Tuning a nanobody against a carrier domain

The starting design is a 122-residue nanobody that sits against a carrier domain-containing protein from the PVC group of bacteria, using both its CDR loops and its framework. All structures and binding outcomes here are computed, not measured.

Target sequence: MDENIEQQIKEMIVERLFLKIKPQDMENDKGLIDVYGIDSFNIMEIVVGLEELYGITIKPGEFKLSNFKTVGTIAEFVRSKKK

Starting nanobody, numbered sequentially along the chain: QVQLVESGGGSVQPGGSLRLSCVVSGYTFNLDAVGWFRQVPGKGLEWVSGIYPGSGSTYYADSVKGRFTISQDNAKNTVYLQMNSLKPEDTAMYYCAALWIDPELDLLLWYWGKGTQVTVSS

Here is the predicted structure of the unmutated complex.
Amino acid sequence: MDENIEQQIKEMIVERLFLKIKPQDMENDKGLIDVYGIDSFNIMEIVVGLEELYGITIKPGEFKLSNFKTVGTIAEFVRSKKK
Amino acid sequence: QVQLVESGGGSVQPGGSLRLSCVVSGYTFNLDAVGWFRQVPGKGLEWVSGIYPGSGSTYYADSVKGRFTISQDNAKNTVYLQMNSLKPEDTAMYYCAALWIDPELDLLLWYWGKGTQVTVSS
């Protein structure tokens, strides 16, 4: 399993959402909505980004709202999906 | 089952206009967000515009602000994208996507349409 999944997710989020921070400054356990201000449209951008980045298909209902909470919870989802 | 059907694509000259439609059917939940994305072959998807049906708030990518307008007709379960002042760089396959969120159920659902082609060339 690629141990840099969290960094890849941070890079994707910063790039796709045009955030004004560097990916290395995102923390794995900080809330995407309440700390980084990410909203419903950003959820769709992030899901698309994950599918493209990892070559996976995410069916409706597989990616829970709780998976969207932090970079860490997204990474857990990605690792489970790749296995 | 939920379906999104896009229409309204076609070929136009630079400076022209098109109106895309996205009809959402097969589900009765209130939509949380509906958005338009576009893709040029060989490139990633780019978010174009979105609307929150509940509040009516609208949002646009910088590349389309002032030229594109997203709107809704709840009686027809339809979201529109009015595209004015079209440029060759707007040429892409345009996709509609819908999102439902329910925090109490820890629920996140999304659905995509098949896409409609927009071509802007002389």

The nanobody's Ala33, Trp47, Tyr52 and Tyr59 gather around the target's Phe41, while framework residues Phe37, Leu45 and Trp112 cover Met44, Glu45 and Val48 along the same helix. CDR3 reaches across to the target's stretch from Ile58 to Ser66. Each mutant is made from the best design so far, the template, and compared with it.

Introduced into this binder, Y111K is a predicted setback for binding. Tyr111 in CDR3 rests against the target's Pro60, and with lysine the complex has no reliable pose. An aromatic ring probably suits the proline better than a flexible, charged chain does.

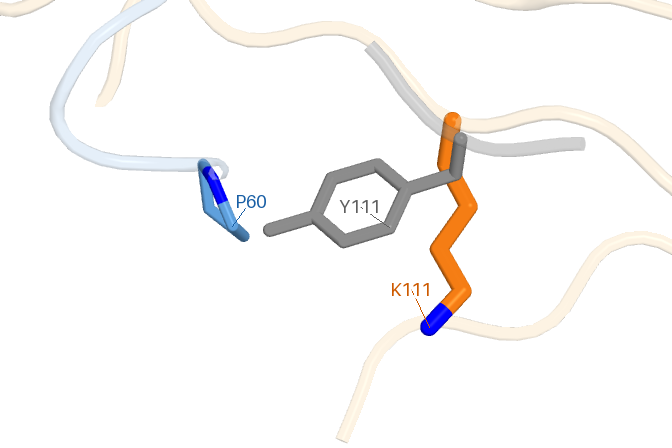
Y111K near the target's Pro60, with the old side chain in gray, the new one in orange and target residues in blue. The close-ups each come from a single predicted structure, whose polar contacts are dashed; only those that persist from model to model count as bonds in the text.

For the mutant combining A33Y, Y52F, D106N and Y111L, we'd expect binding to be far weaker than the template's. It cannot be placed with confidence. Ala33 grows beside the target's Phe41, Tyr52 loses the hydroxyl available to Asp39, Asp106 loses its charge beside Leu65 and Ser66, and the ring on Pro60 disappears. Any of these could contribute.

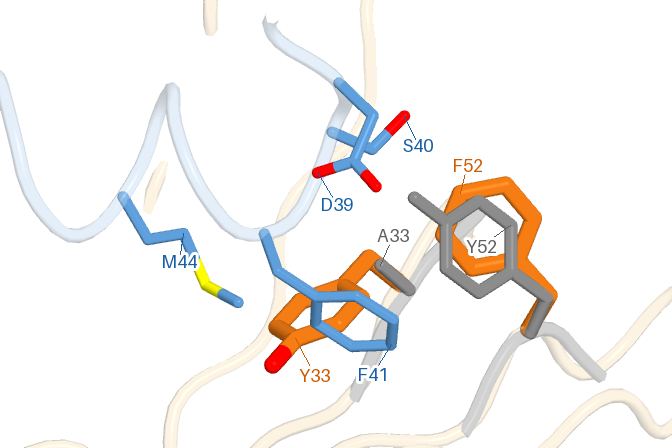
Y52F and A33Y laid onto the template's pose, with the target's Asp39, Ser40, Phe41 and Met44.

G35S with Y52L improves predicted binding. In CDR1, Ser35 grazes the target's Phe41, where glycine made no consistent contact. In CDR2, Leu52 stays on Phe41 but gives up tyrosine's contact with Ser40 and its hydrogen bond to Asp39. These contacts do not readily explain the gain, but the pair becomes the template.

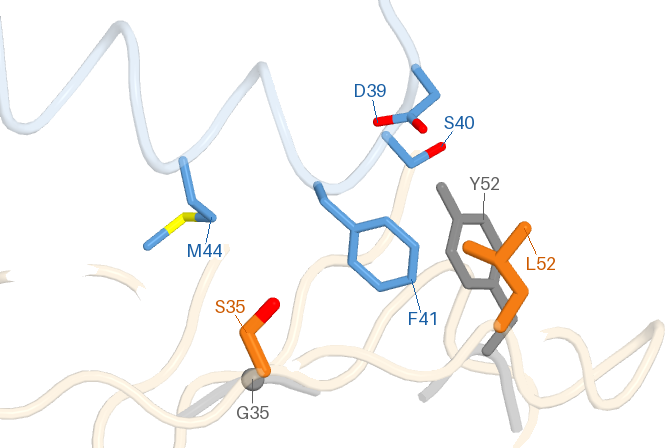
Y52L and G35S with the target's Asp39, Ser40, Phe41 and Met44.

Relative to the template, W110L greatly strengthens the modelled association. Tryptophan at this CDR3 position spreads over the target's Met44, Val47, Ile58, Lys59, Pro60 and Phe63, whereas leucine keeps only Met44 and Val47. The binder's Ser35 now meets Met44 and Leu108 reaches Phe68, although Leu108's backbone hydrogen bond to Gly61 and Leu109's packing on Pro60 are lost. Perhaps the smaller side chain lets the surfaces settle together better. Leu110 is carried forward.

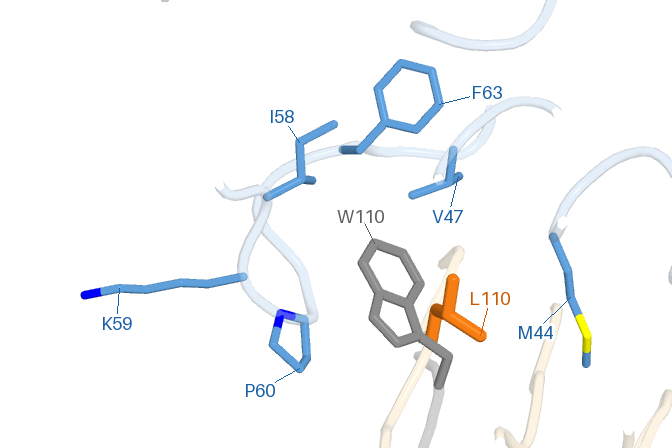
W110L with the target's Met44, Val47, Ile58, Lys59, Pro60 and Phe63.

A97V with Y111S is a large setback for predicted binding. Val97, at the base of CDR3, presses on the target's Met44, which alanine only brushed, while Ser111 lets go of Pro60. The binder's Ser35, Leu108 and Leu110 also lose Met44, Ile43 and Val47, respectively. Crowding, the missing ring or both could be responsible.

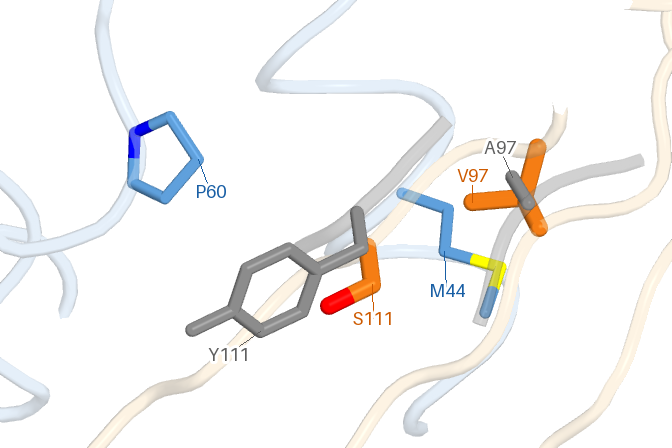
A97V and Y111S with the target's Met44 and Pro60.

With I101V and L109M in CDR3, we'd expect binding on par with the template's. Valine holds the target's Leu65 as isoleucine did, and methionine lies more fully against Pro60 and Gly61 than leucine. The extra contact brings no apparent benefit, and neither substitution is kept.

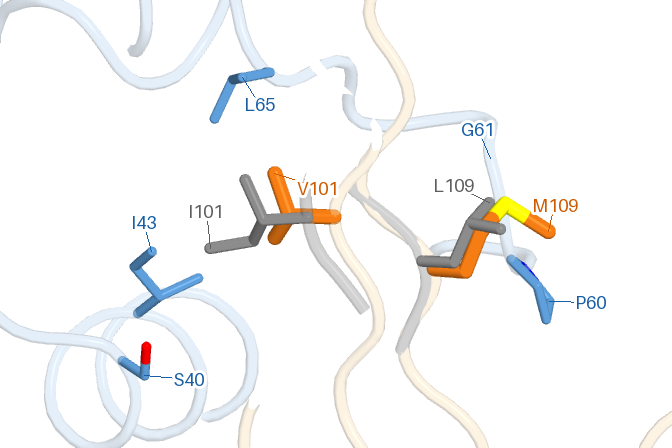
L109M and I101V with the target's Ser40, Ile43, Pro60, Gly61 and Leu65.

V34I with L108H sharply weakens predicted binding, leaving no dependable pose. Val34 in CDR1 only skims the target's Phe41 and Met44, but Leu108 nestles among Ile43, Phe63, Lys64, Leu65 and Phe68. A polar histidine in that largely hydrophobic patch is a plausible cause, though V34I is not ruled out.

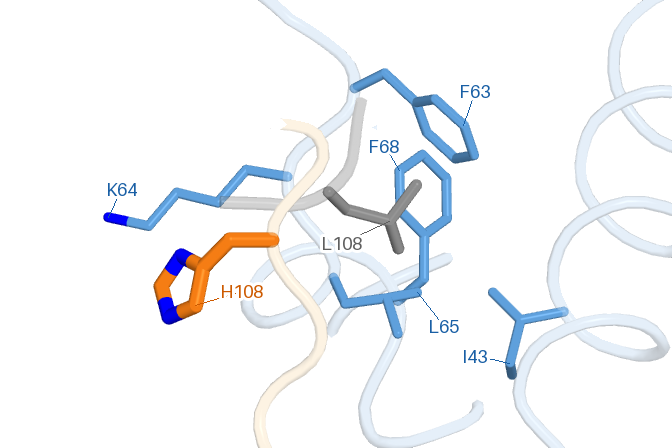
L108H with the target's Ile43, Phe63, Lys64, Leu65 and Phe68.

Compared with the template, L110V weakens the modelled association. Leucine sits against the target's Met44 and Val47, while valine makes only glancing contact with Val47 and Pro60. A new backbone hydrogen bond from the binder's Asp106 to Leu65 does not compensate. If tryptophan is too bulky here, valine seems too short.

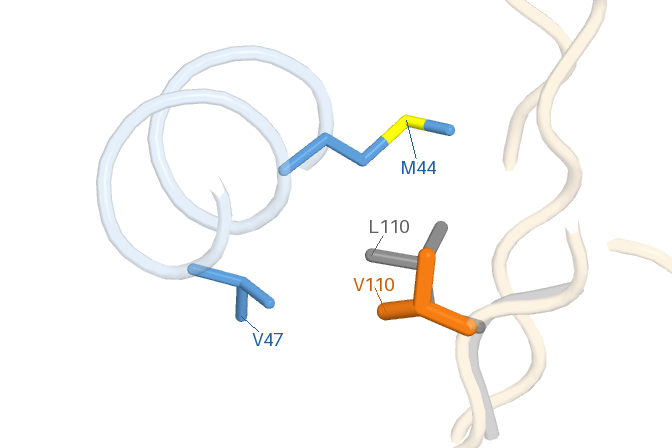
L110V with the target's Met44 and Val47.

L108M is a roughly neutral change for predicted binding, so leucine stays. Methionine retains the target's Ile43, Phe63, Leu65 and Phe68, dropping only Lys64. The patch appears to accept another flexible hydrophobic side chain of similar size.

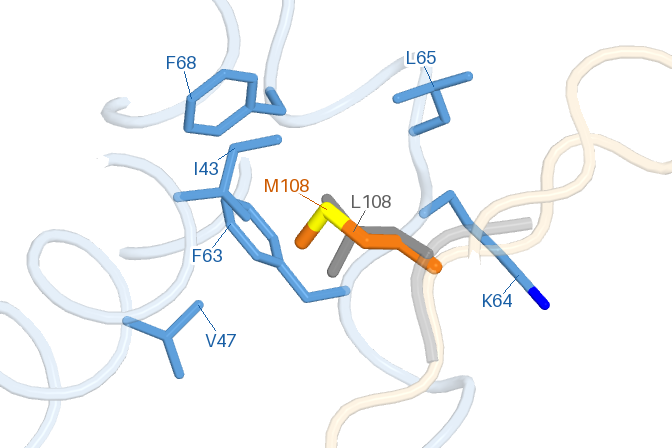
L108M with the target's Ile43, Val47, Phe63, Lys64, Leu65 and Phe68.

For A33I with D106G, we'd expect far weaker binding than the template's, and no convincing pose emerges. Isoleucine adds bulk where Ala33 meets the target's Phe41. Glycine removes an aspartate that lies against Lys64 and hydrogen-bonds to Ser66 and the backbone of Leu65 and Ser66. Both binder positions also changed together earlier, so their effects remain entangled.

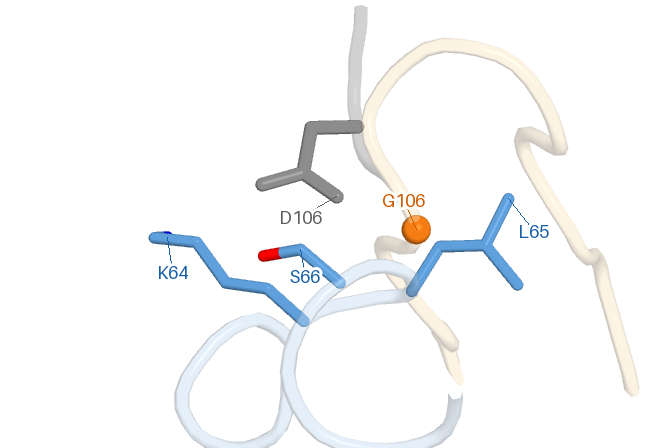
D106G laid onto the template's pose, with the target's Lys64, Leu65 and Ser66.

S35G with L107E greatly weakens predicted binding. Glu107 forms a salt bridge with the target's Lys64, where leucine merely brushed Leu65, but Gly35 loosens the hold on Met44. The binder's Ala33 and Leu52 pick up Ser40 and Tyr59 bonds to Asp39, while Ala33 loses Phe41 and Leu45 loses Val48. The new polar contacts seemingly cannot offset the lost packing.

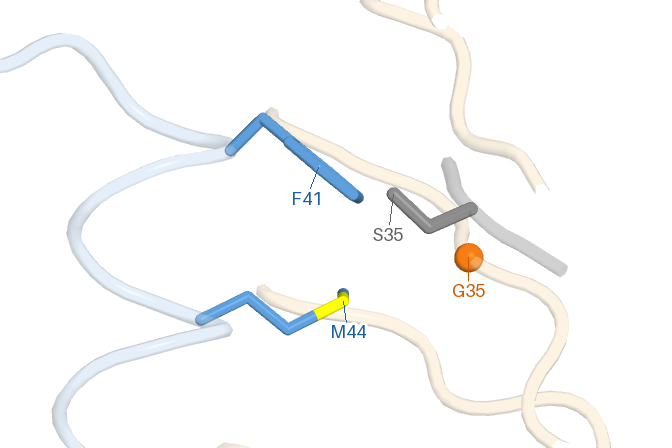
S35G with the target's Phe41 and Met44.

Relative to the template, D32H leaves the modelled association about the same and is not kept. In CDR1, histidine hydrogen-bonds to the target's Ser40, which aspartate hardly reached. Meanwhile the binder's Leu109 gains Pro60 and Leu108 loses Phe68, so the changes may cancel.

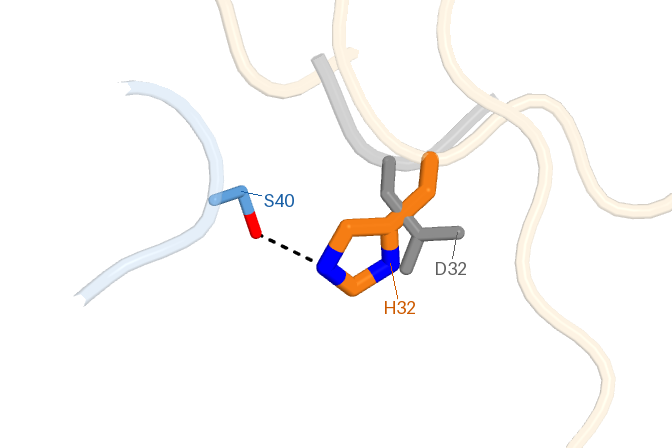
D32H with the target's Ser40.

L52Y with Y59H is a predicted improvement for binding and becomes the template. The restored Tyr52 covers the target's Ser40 as well as Phe41, and His59 stays on Phe41 as tyrosine did. The binder's Phe37 gains Glu45, and Asp106 adds a backbone hydrogen bond to Leu65. This suggests that the earlier gain from G35S with Y52L owed more to the serine, though no mutant isolates it.

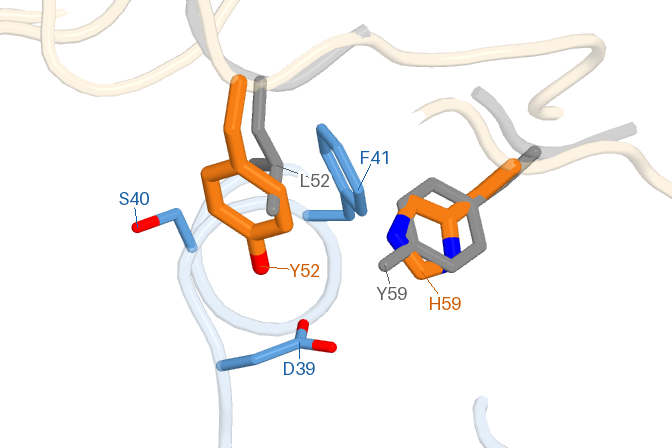
L52Y and Y59H with the target's Asp39, Ser40 and Phe41.

With L99M and L107I in CDR3, we'd expect binding much like the template's, and neither is retained. Met99 adds the target's Ile43 to leucine's contacts with Ser40 and Met44, while position 107 still only grazes Leu65. The binder's Asp32 bonds to Ser40, but Leu108 loses Ile43 and Phe68, so contact seems mostly redistributed.

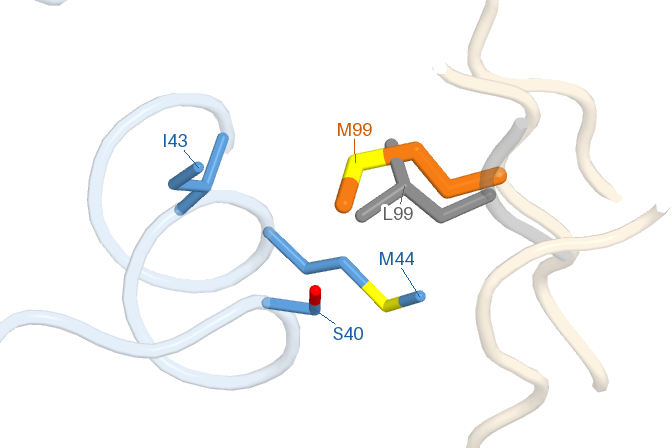
L99M with the target's Ser40, Ile43 and Met44.

Together, P53V, T58A, H59K and D102F improve predicted binding, and all are carried forward. Lys59 keeps histidine's contact with the target's Phe41 and adds a salt bridge to Asp39. The other substituted positions have no lasting target contact before or after. The binder's Asp32 bonds to Ser40 and CDR3 shifts, with Leu107 and Leu108 engaging Gly61 as Ile101 and Pro103 leave Leu65. The salt bridge is an appealing explanation, but it is not tested alone.

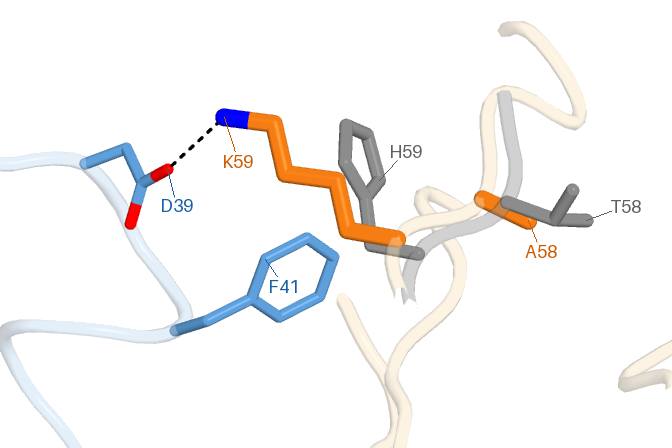
H59K and T58A with the target's Asp39 and Phe41.

Against this template, S35Y with L110M weakens the modelled association. Tyr35 keeps the target's Met44, adds Phe41 and hydrogen-bonds to its backbone, while Met110 touches Met44 and Val47 just as leucine does. However, the binder's Asp32 and Tyr52 both lose Ser40, with Tyr52 bonding to the Phe41 backbone instead. The larger residue at 35 may displace its neighbours, though methionine could share the blame.

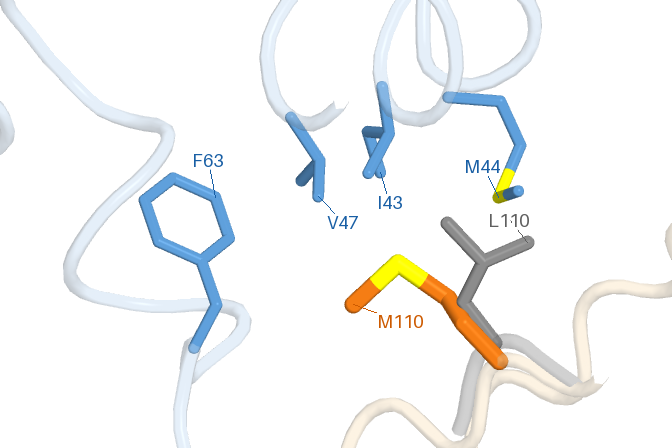
L110M with the target's Ile43, Met44, Val47 and Phe63.

The best design overall differs from the start by G35S, P53V, T58A, Y59K, D102F and W110L. It has a confidently modelled interface and is predicted to bind far better than the starting nanobody.

Final sequence: QVQLVESGGGSVQPGGSLRLSCVVSGYTFNLDAVSWFRQVPGKGLEWVSGIYVGSGSAKYADSVKGRFTISQDNAKNTVYLQMNSLKPEDTAMYYCAALWIFPELDLLLLYWGKGTQVTVSS

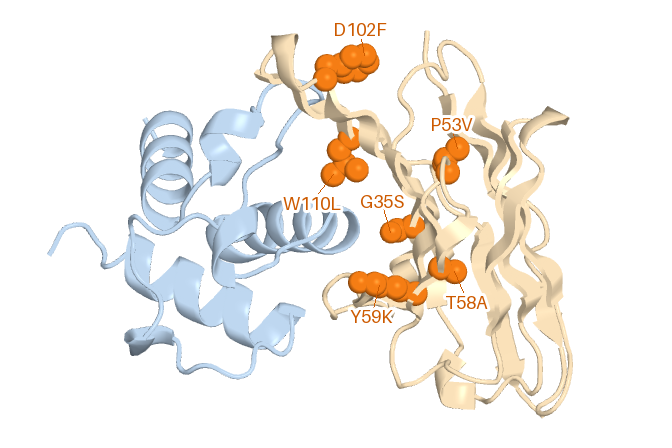
The final complex, with the target in pale blue, the binder in pale orange and side chains that differ from the start as orange spheres.

The predictions favor well-fitted hydrophobic cover for the target's helix from Phe41 to Val48, supplied by the binder's Phe37, Leu45, Trp47, Leu99 and Trp112. The clearest preference is at position 110, where leucine on Met44 and Val47 outperforms both tryptophan and valine. CDR3 also does best with leucine or methionine at 108, near Phe63 and Leu65, and tyrosine at 111 on Pro60.

On evidence from combined substitutions, the predictions also favor small residues at binder positions 33, 35 and 97, with serine at 35, and polar partners around the hydrophobic centre: Tyr52 for the target's Ser40, Lys59 for Asp39, and Asp106 for Leu65 and Ser66. They argue against extra bulk beside Phe41 and Met44, a polar side chain at 108, removing the ring at 111, and trading established packing for a new hydrogen bond or salt bridge.